# Minibinder design against bacterial 50S ribosomal protein L6

The target is bacterial 50S ribosomal protein L6: MTPRLEITHTGYRAVLAGKKLQLALGFSHPIEIDPPAGITFTVETPQKLKVSGVDKEVVGEVAAKIRALRVPDPYKAKGVKYAGEYIRRKAGKAGKVGAAKA

Starting minibinder: SEEYEEEQRITSPIIRLMIRASLRVARNSENKREVYEEALRNTRESAERYRDILPEVYREAQGFIKEIEEIIKSLQ

The two are predicted to dock like this:
């Protein structure tokens, strides 16, 4: 059980700073998470990260807590989701991707 | 604001979990002193980082710091 998480908004990012996971998720400050011994964060892309470790219950809880930092909304699906998790989007919002205004 | 309230409520649980996970790993480690000392160092860093941003996290971390210090003393 090695959960993978995906960030579904290009303005949000995950970055490794040494062993620490830094998450820019639109809060007033970046979220910096120090891994405990036995937990490893891997950032494959700024929008894809993985939680690894020997204690699978802790790994699952950490992944769930990271996802809970920004649960995707149904309109733009902005947030953190599990890899393979489908976020149903409202049809009306999907049609505005190319027409976004400044 | 609602955004700041959400930040405090959401971030506290993951920081608390990371500290408790460090203690669980240390308890089961053959290198208990070394792993507890690393957990103590990381917990102190987290407390300091969030001291003025997430006071609930800071308060909880201080409790964990005291607990870890006592455990390390007991490993003498």
């Amino acid at each position: 059980m090695t959960p993978r998480l995906e960030i579904t908004h290009t303005g949000y990012r995950a970055v490794l700073a040494g062993k620490k996971l830094q998450l820019a998720l639109g809060f007033s400050h970046p979220i910096e998470i120090d891994p405990p011994a036995g937990i490893t964060f891997t950032v494959e892309t700024p929008q894809k990260l993985k939680v690894s470790g020997v204690d699978k219950e802790v790994v699952g809880e950490v992944a769930a807590k990271i996802r809970a930092l920004r649960v995707p909304d149904p309109y733009k699906a902005k947030g953190v989701k599990y890899a393979g998790e489908y976020i149903r989007r409202k049809a009306g919002k999907a049609g505005k991707v190319g027409a976004a205004k400044a | 604001s609602e955004e700041y309230e959400e930040e405090q409520r959401i971030t506290s649980p993951i920081i608390r979990l990371m500290i408790r996970a460090s203690l669980r790993v240390a308890r089961n480690s053959e290198n208990k002193r070394e792993v507890y000392e690393e957990a103590l160092r990381n917990t102190r860093e987290s407390a300091e980082r969030y001291r003025d941003i997430l006071p609930e996290v800071y308060r909880e971390a201080q409790g964990f710091i005291k607990e870890i210090e006592e455990i390390i003393k007991s490993l003498q």

All structures and binding changes here are computed predictions, not measurements.

## 1. S46L/R49K/R59K

S46L/R49K/R59K underperforms in silico against the starting design, which remains the template for further mutations. In the template, R49 on helix 2 packs against target E32 and forms a salt bridge with it, S46 grazes target D34, and R59 on helix 3 has no steady contact. The variant cannot be placed confidently on the target. Lysine may pair less well with E32, or leucine may suit the acidic surroundings poorly, but the effects cannot be separated.

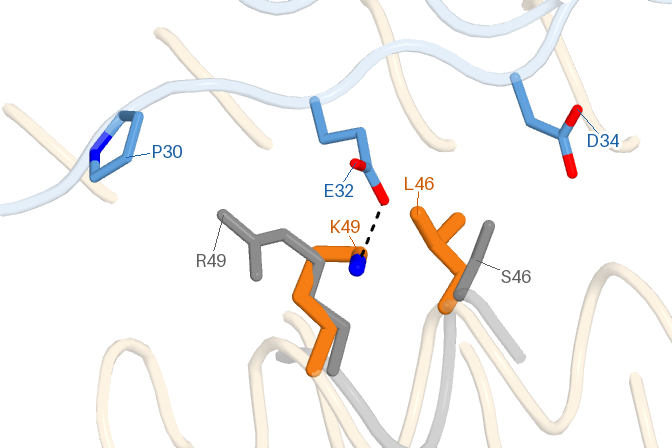
R49K and S46L near target P30, E32 and D34, with old side chains in gray, new ones in orange and target residues in blue. Only one of the repeated predictions is pictured each time, with dashes for its possible hydrogen bonds; the discussion ignores those that don't recur across predictions.

## 2. I14R/E45F/R49M

Predicted binding is much weaker with I14R/E45F/R49M, and the binder's position becomes uncertain. Template I14 on helix 1 packs against target I33, K65 and I66, a largely nonpolar site that seems ill suited to arginine. On helix 2, the two hydrophobic replacements cannot make the salt bridges from E45 to target K20 and from R49 to target E32. Any of these could contribute.

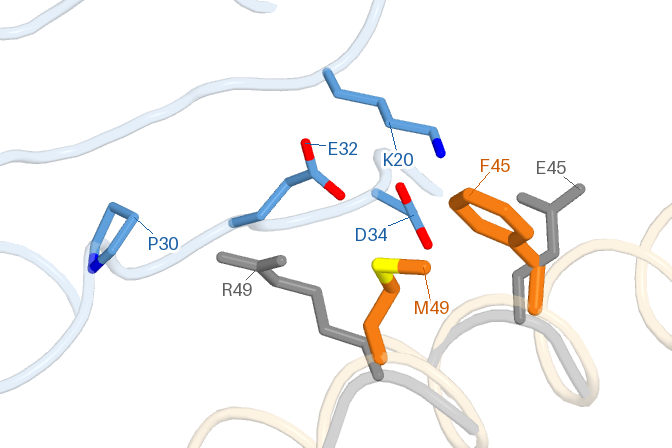
R49M and E45F laid onto the template's pose, beside target K20, P30, E32 and D34.

## 3. R24I

R24I alone scores below the template. R24 on helix 1 forms a salt bridge with target D55, while the isoleucine variant has no reliable placement. With target E57 and E61 also nearby, this acidic patch probably prefers a long, positive side chain to a short hydrophobic one.

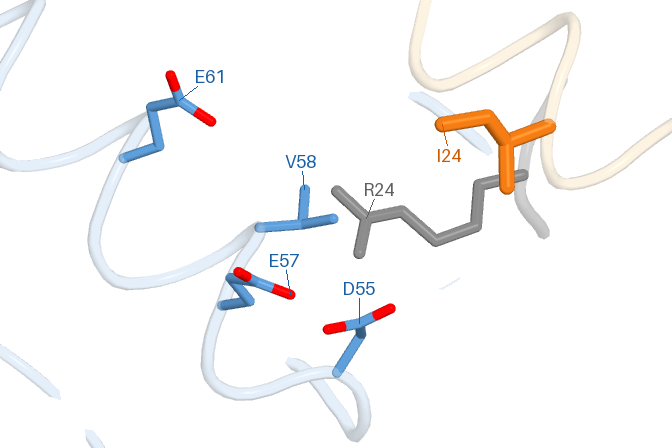
R24I with target D55, E57, V58 and E61.

## 4. A21L/Q62E

With A21L/Q62E, predicted binding is essentially unchanged, and the template is retained. L21 on helix 1 packs against target P36 and V58, as alanine does, and binder position 62 on helix 3 has no steady contact in either form. Elsewhere, binder I14 gains target L69 and binder L17 gains target K65, but M18 loses target P35 and F41, and R24 loses its salt bridge to target D55. These shifts may cancel out.

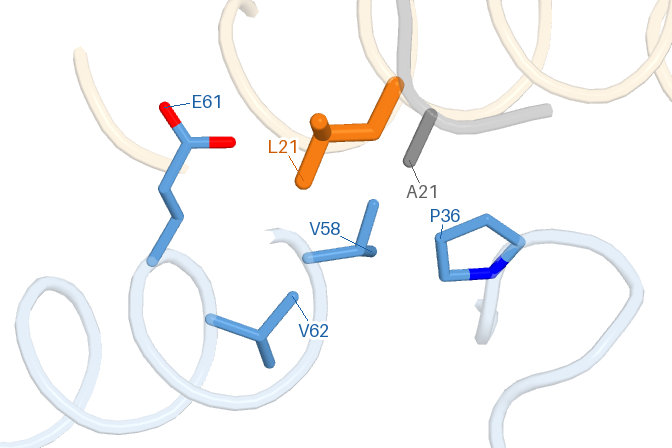
A21L with target P36, V58, E61 and V62.

## 5. E3D/R49K

E3D/R49K underperforms in silico and yields no dependable binding geometry. Template E3, at the start of helix 1, only brushes target R70, whereas R49 both packs and pairs with target E32. Lysine keeps the charge but lacks arginine's broad, flat guanidinium group. R49K is the likelier cause, since variant 1 shares it, though neither variant tests it alone.

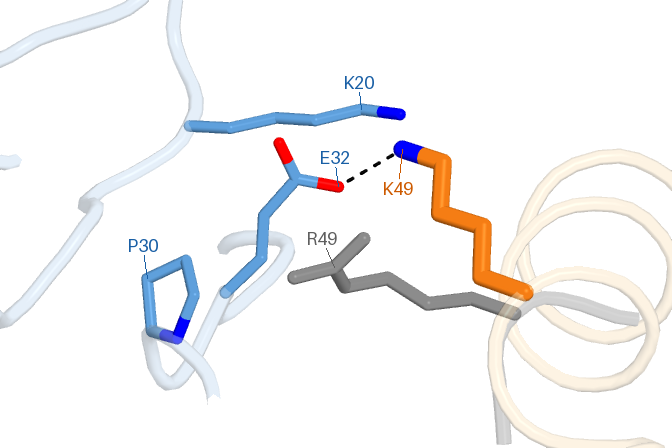
R49K with target K20, P30 and E32.

## 6. I14L/L17F/S74G

Predicted binding is stronger with I14L/L17F/S74G, which becomes the template. L14 keeps isoleucine's contacts with target I33, K65 and I66 and adds L69. F17 keeps leucine's contacts with target E61 and V62 and adds K65, whose long aliphatic stem can support an aromatic ring. Position 74 on helix 3 stays clear of the target.

Binder N42 also gains target D34, while P13 loses target K65 and M18 loses target P35 and F41. Broader packing at 14 and 17 plausibly explains the gain, but no single mutation can be credited.

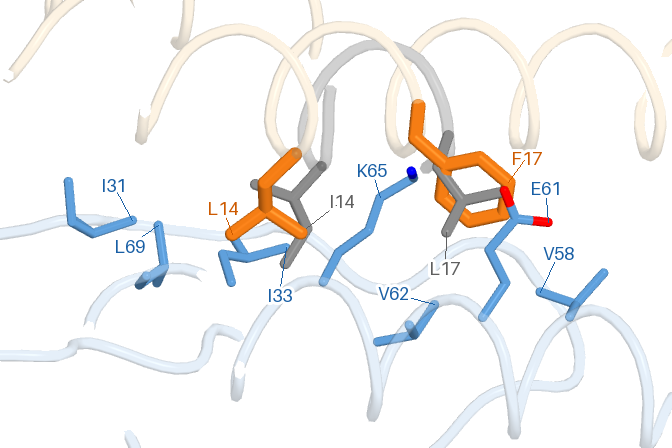
I14L and L17F among target I31, I33, V58, E61, V62, K65 and L69.

## 7. S46L/Y50I

S46L/Y50I scores below the new template. Y50 on helix 2 packs against target H29 and hydrogen bonds to the backbone of target E32. The shorter, nonpolar isoleucine does neither, and position 46 has no steady contact before or after. A like-charge approach between binder E45 and target D34 disappears, but that apparently does not offset the lost tyrosine contacts.

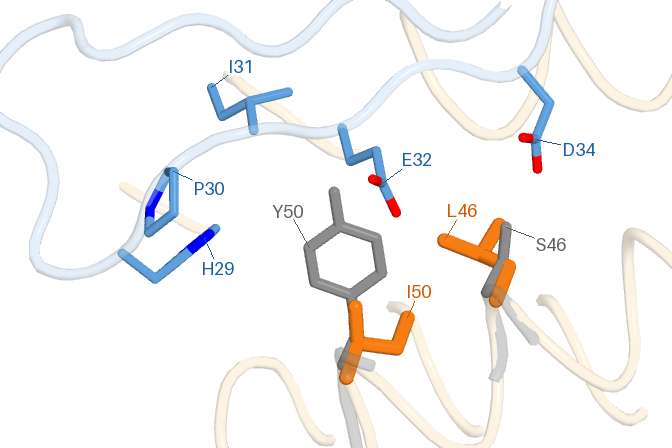
Y50I and S46L beside the target stretch from H29 to E32, and D34.

## 8. E7S/F17L/S22N

E7S/F17L/S22N falls far below the template in silico, with no trustworthy placement. Template E7 packs against target F27 and S28 and hydrogen bonds to both the backbone and side chain of S28. Serine is probably too short to hold this loop. F17L also removes the ring lying against target E61, V62 and K65, while S22 has just a marginal contact with target P36 to lose. The starting design tolerates L17, which casts suspicion on E7S without isolating it.

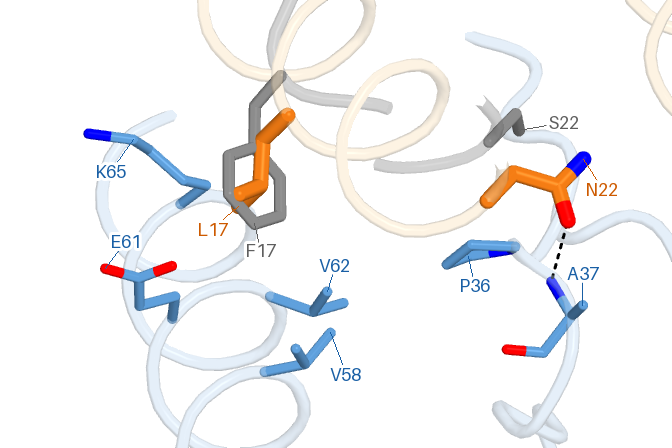
F17L and S22N with target P36, A37, V58, E61, V62 and K65.

## 9. Y50F

Y50F is enough to weaken predicted binding. Phenylalanine lacks only the hydroxyl, yet it loses both the hydrogen bond to the target E32 backbone and the packing against target H29. The polar tip seems to help hold the ring against the edge of the target strand.

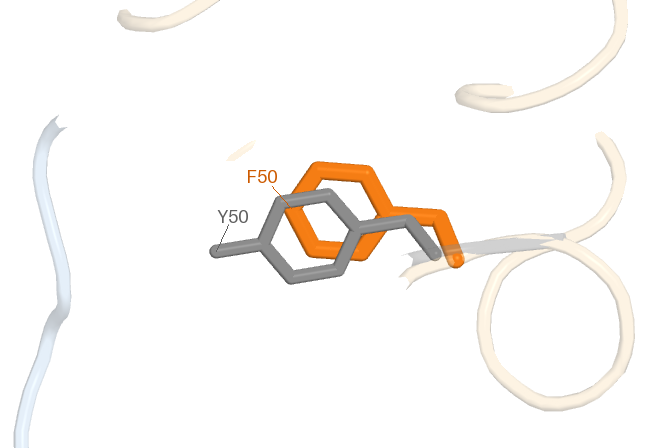
Y50F with the template laid onto the variant's pose, where no target residue is close enough to be drawn.

## 10. M18Q

M18Q underperforms the template in silico. M18 on helix 1 packs against target I33, P36 and V62. Glutamine gives up all three and instead contacts target D34, hydrogen bonding to its backbone and side chain. Binder S46 also gains a hydrogen bond to D34, and binder E45 no longer crowds that charge. The new polar contacts apparently do not repay the loss of hydrophobic packing.

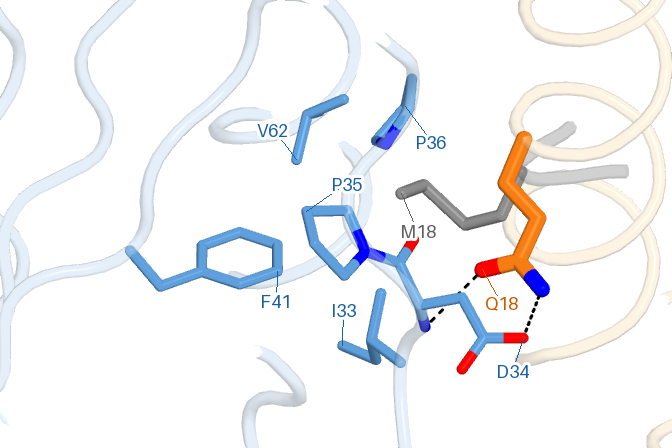
M18Q with target I33, D34, P35, P36, F41 and V62.

## 11. A21L

On its own, A21L scores above the template and is carried forward. Alanine here scarcely reaches target P36, whereas leucine packs against both P36 and V58, probably filling a nonpolar gap. Binder V35 also gains contact with target A37. The same mutation brings no net change in variant 4, where both the accompanying Q62E and the different template could account for the difference.

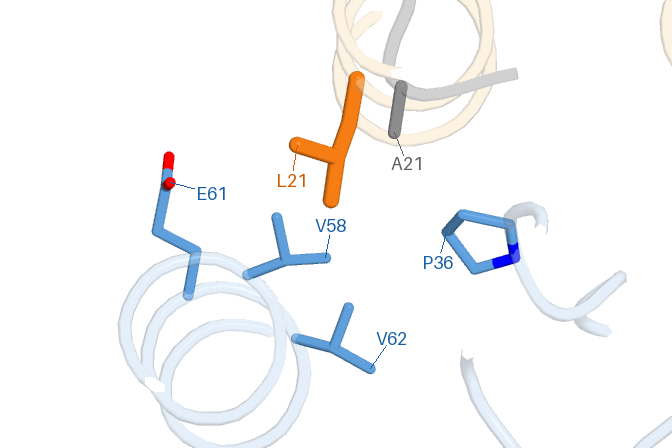
A21L beside target P36, V58, E61 and V62.

## 12. T11Y/S22I/N42R

Predicted binding drops sharply with T11Y/S22I/N42R, and the model cannot settle on a placement. In the template, T11 lightly touches target H29 and I31, S22 lightly touches target P36, and N42 on helix 2 packs against target D34. All three replacements are larger, so crowding is possible. A light contact need not mean spare room, although these contacts do not identify the cause.

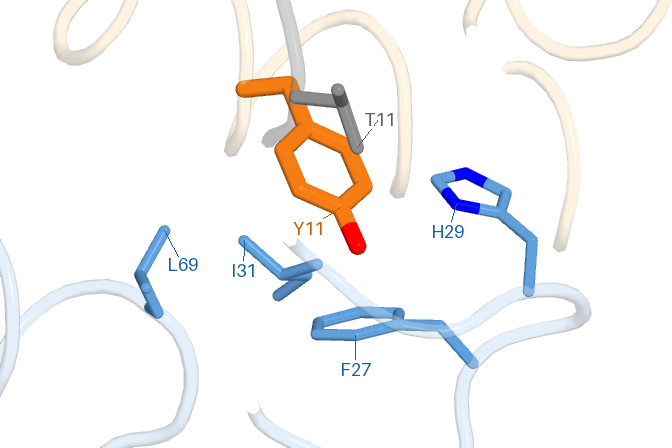
T11Y with target F27, H29, I31 and L69.

## 13. S22E/Y50W

S22E/Y50W scores about level with the template and is not adopted. Y50 in this template packs against target H29; tryptophan keeps that contact and adds target E32, suggesting that a large ring with a polar group is tolerated. E22 packs against target P36 more than serine does, but brings a negative charge close to target D34. The effects may offset each other, or both may be small.

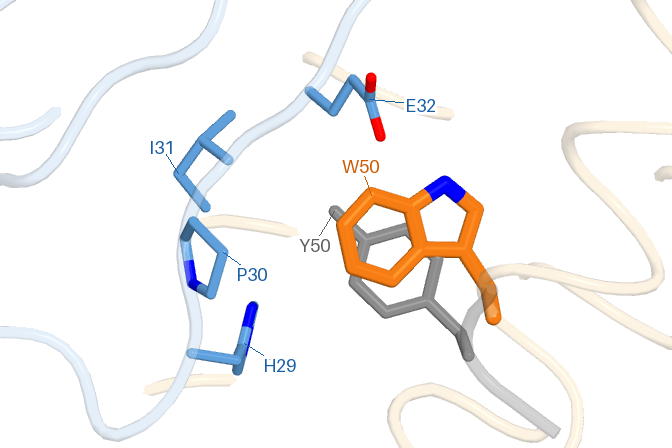
Y50W with target H29, P30, I31 and E32.

## 14. R24E/L54P

R24E/L54P underperforms by a wide margin in silico. Template R24 now forms its salt bridge with target E61, and glutamate at this position makes no steady contact, as expected for an acid facing an acidic patch. Proline removes the light contact of L54 with target H29 and may distort the loop after helix 2. Binder S46 gains a hydrogen bond to target D34 without rescuing the variant. The result agrees with R24I, but proline may share the blame.

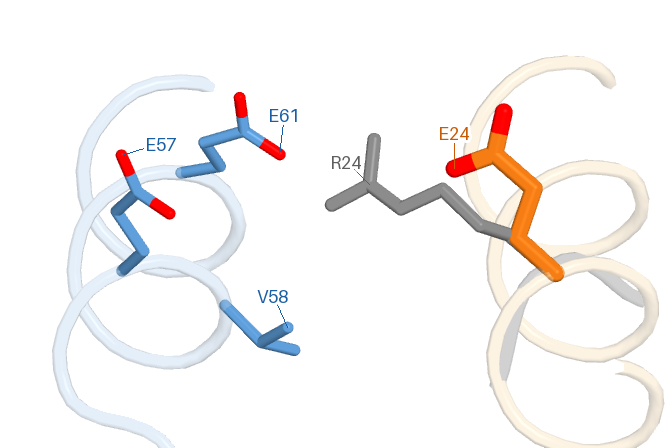
R24E with target E57, V58 and E61.

## 15. P13D/R49H

P13D/R49H outperforms the template in silico and replaces it. P13 has no steady contact, while aspartate just reaches the oppositely charged target K65; removing proline may also regularize helix 1. H49 still packs against target E32, losing arginine's salt bridge but also its like-charge approach to target K20.

Binder T11 gains a hydrogen bond to target H29, while packing is lost between E7 and target S28 and between Y50 and target H29. Neither mutation is isolated, but the salt bridge at 49 is evidently dispensable in this combination.

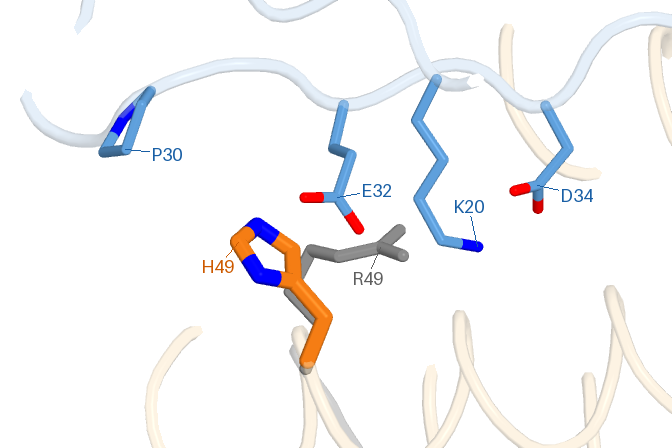
R49H with target K20, P30, E32 and D34.

## 16. S12I/H49R

Predicted binding strengthens with S12I/H49R, making this variant the template. Arginine restores the salt bridge to target E32, along with the unfavorable proximity to target K20. Position 12 on helix 1 has no steady target contact as either residue, so any effect there is probably indirect.

Binder Y50 gains a hydrogen bond to the target P30 backbone, I53 shifts from target H29 to P30, and binder E38 loses a salt bridge with target K19. The return of arginine may help, which would suggest that P13D drives the previous gain, but S12I prevents a clean comparison.

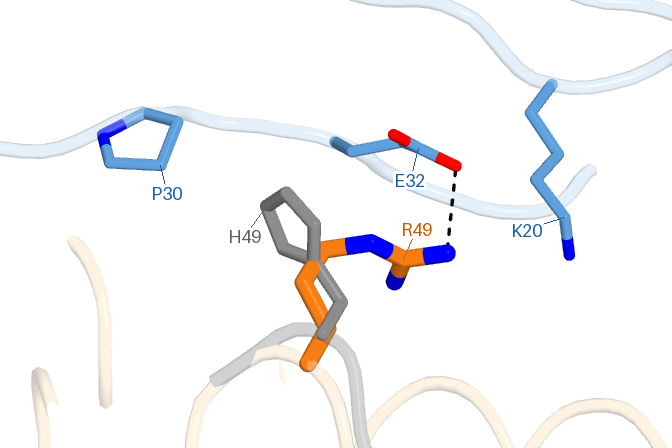
H49R with target K20, P30 and E32.

## 17. Y4T/Y50R

Y4T/Y50R scores below the template and is dropped. Y4 on helix 1 packs against target S28, which threonine only skims. Y50 hydrogen bonds to the backbone of target P30 and E32, and arginine keeps only the E32 bond. Binder M18 also loses packing with target V62, and R49 with target E32, although binder E45 no longer crowds target D34. Losing either ring could loosen the fit.

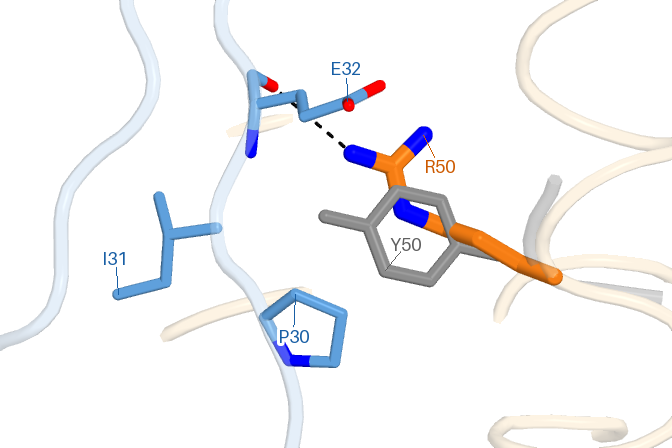
Y50R with target P30, I31 and E32.

## Final design

The best design is variant 16: SEEYEEEQRITIDLIRFMIRLSLRVARNSENKREVYEEALRNTRESAERYRDILPEVYREAQGFIKEIEEIIKGLQ

It carries S12I/P13D/I14L/L17F/A21L/S74G, with R49 restored. Its interface is confidently modelled, and its predicted binding is much stronger than that of the starting design.

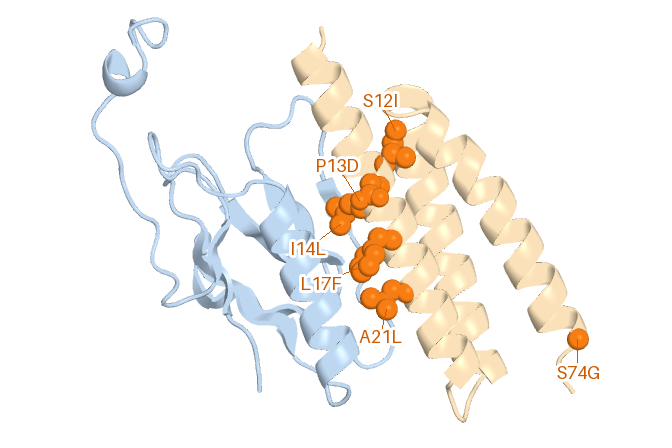
The final complex, with the target in pale blue, the binder in pale orange and side chains that differ from the start as orange spheres.

## What the predictions favor

The predictions favor a hydrophobic face on binder helix 1: I10 against target F27 and L69, L14 against I33 and L69, F17 against E61 and K65, M18 against I33, P36 and V62, and L21 against P36 and V58. Single mutations support methionine over glutamine at 18 and leucine over alanine at 21.

Around this face, they favor complementary polar groups. Binder E7 hydrogen bonds to target S28 and pairs with target R70, T11 hydrogen bonds to target H29, D13 pairs with target K65, and R24 pairs with target E61. On helix 2, E45 pairs with target K20 and R49 with target E32, although histidine is tolerated at 49. Position 50 appears to need an aromatic ring with a polar group, with tyrosine bonding to the target backbone at P30 and E32.

The clearest changes to avoid are trading the packing at 18 for hydrogen bonds, removing the positive charge at 24 and deleting the hydroxyl at 50. Arginine at 14, serine at 7, lysine at 49, proline at 54 and bulk at 11 also look risky, though each is seen only alongside other mutations.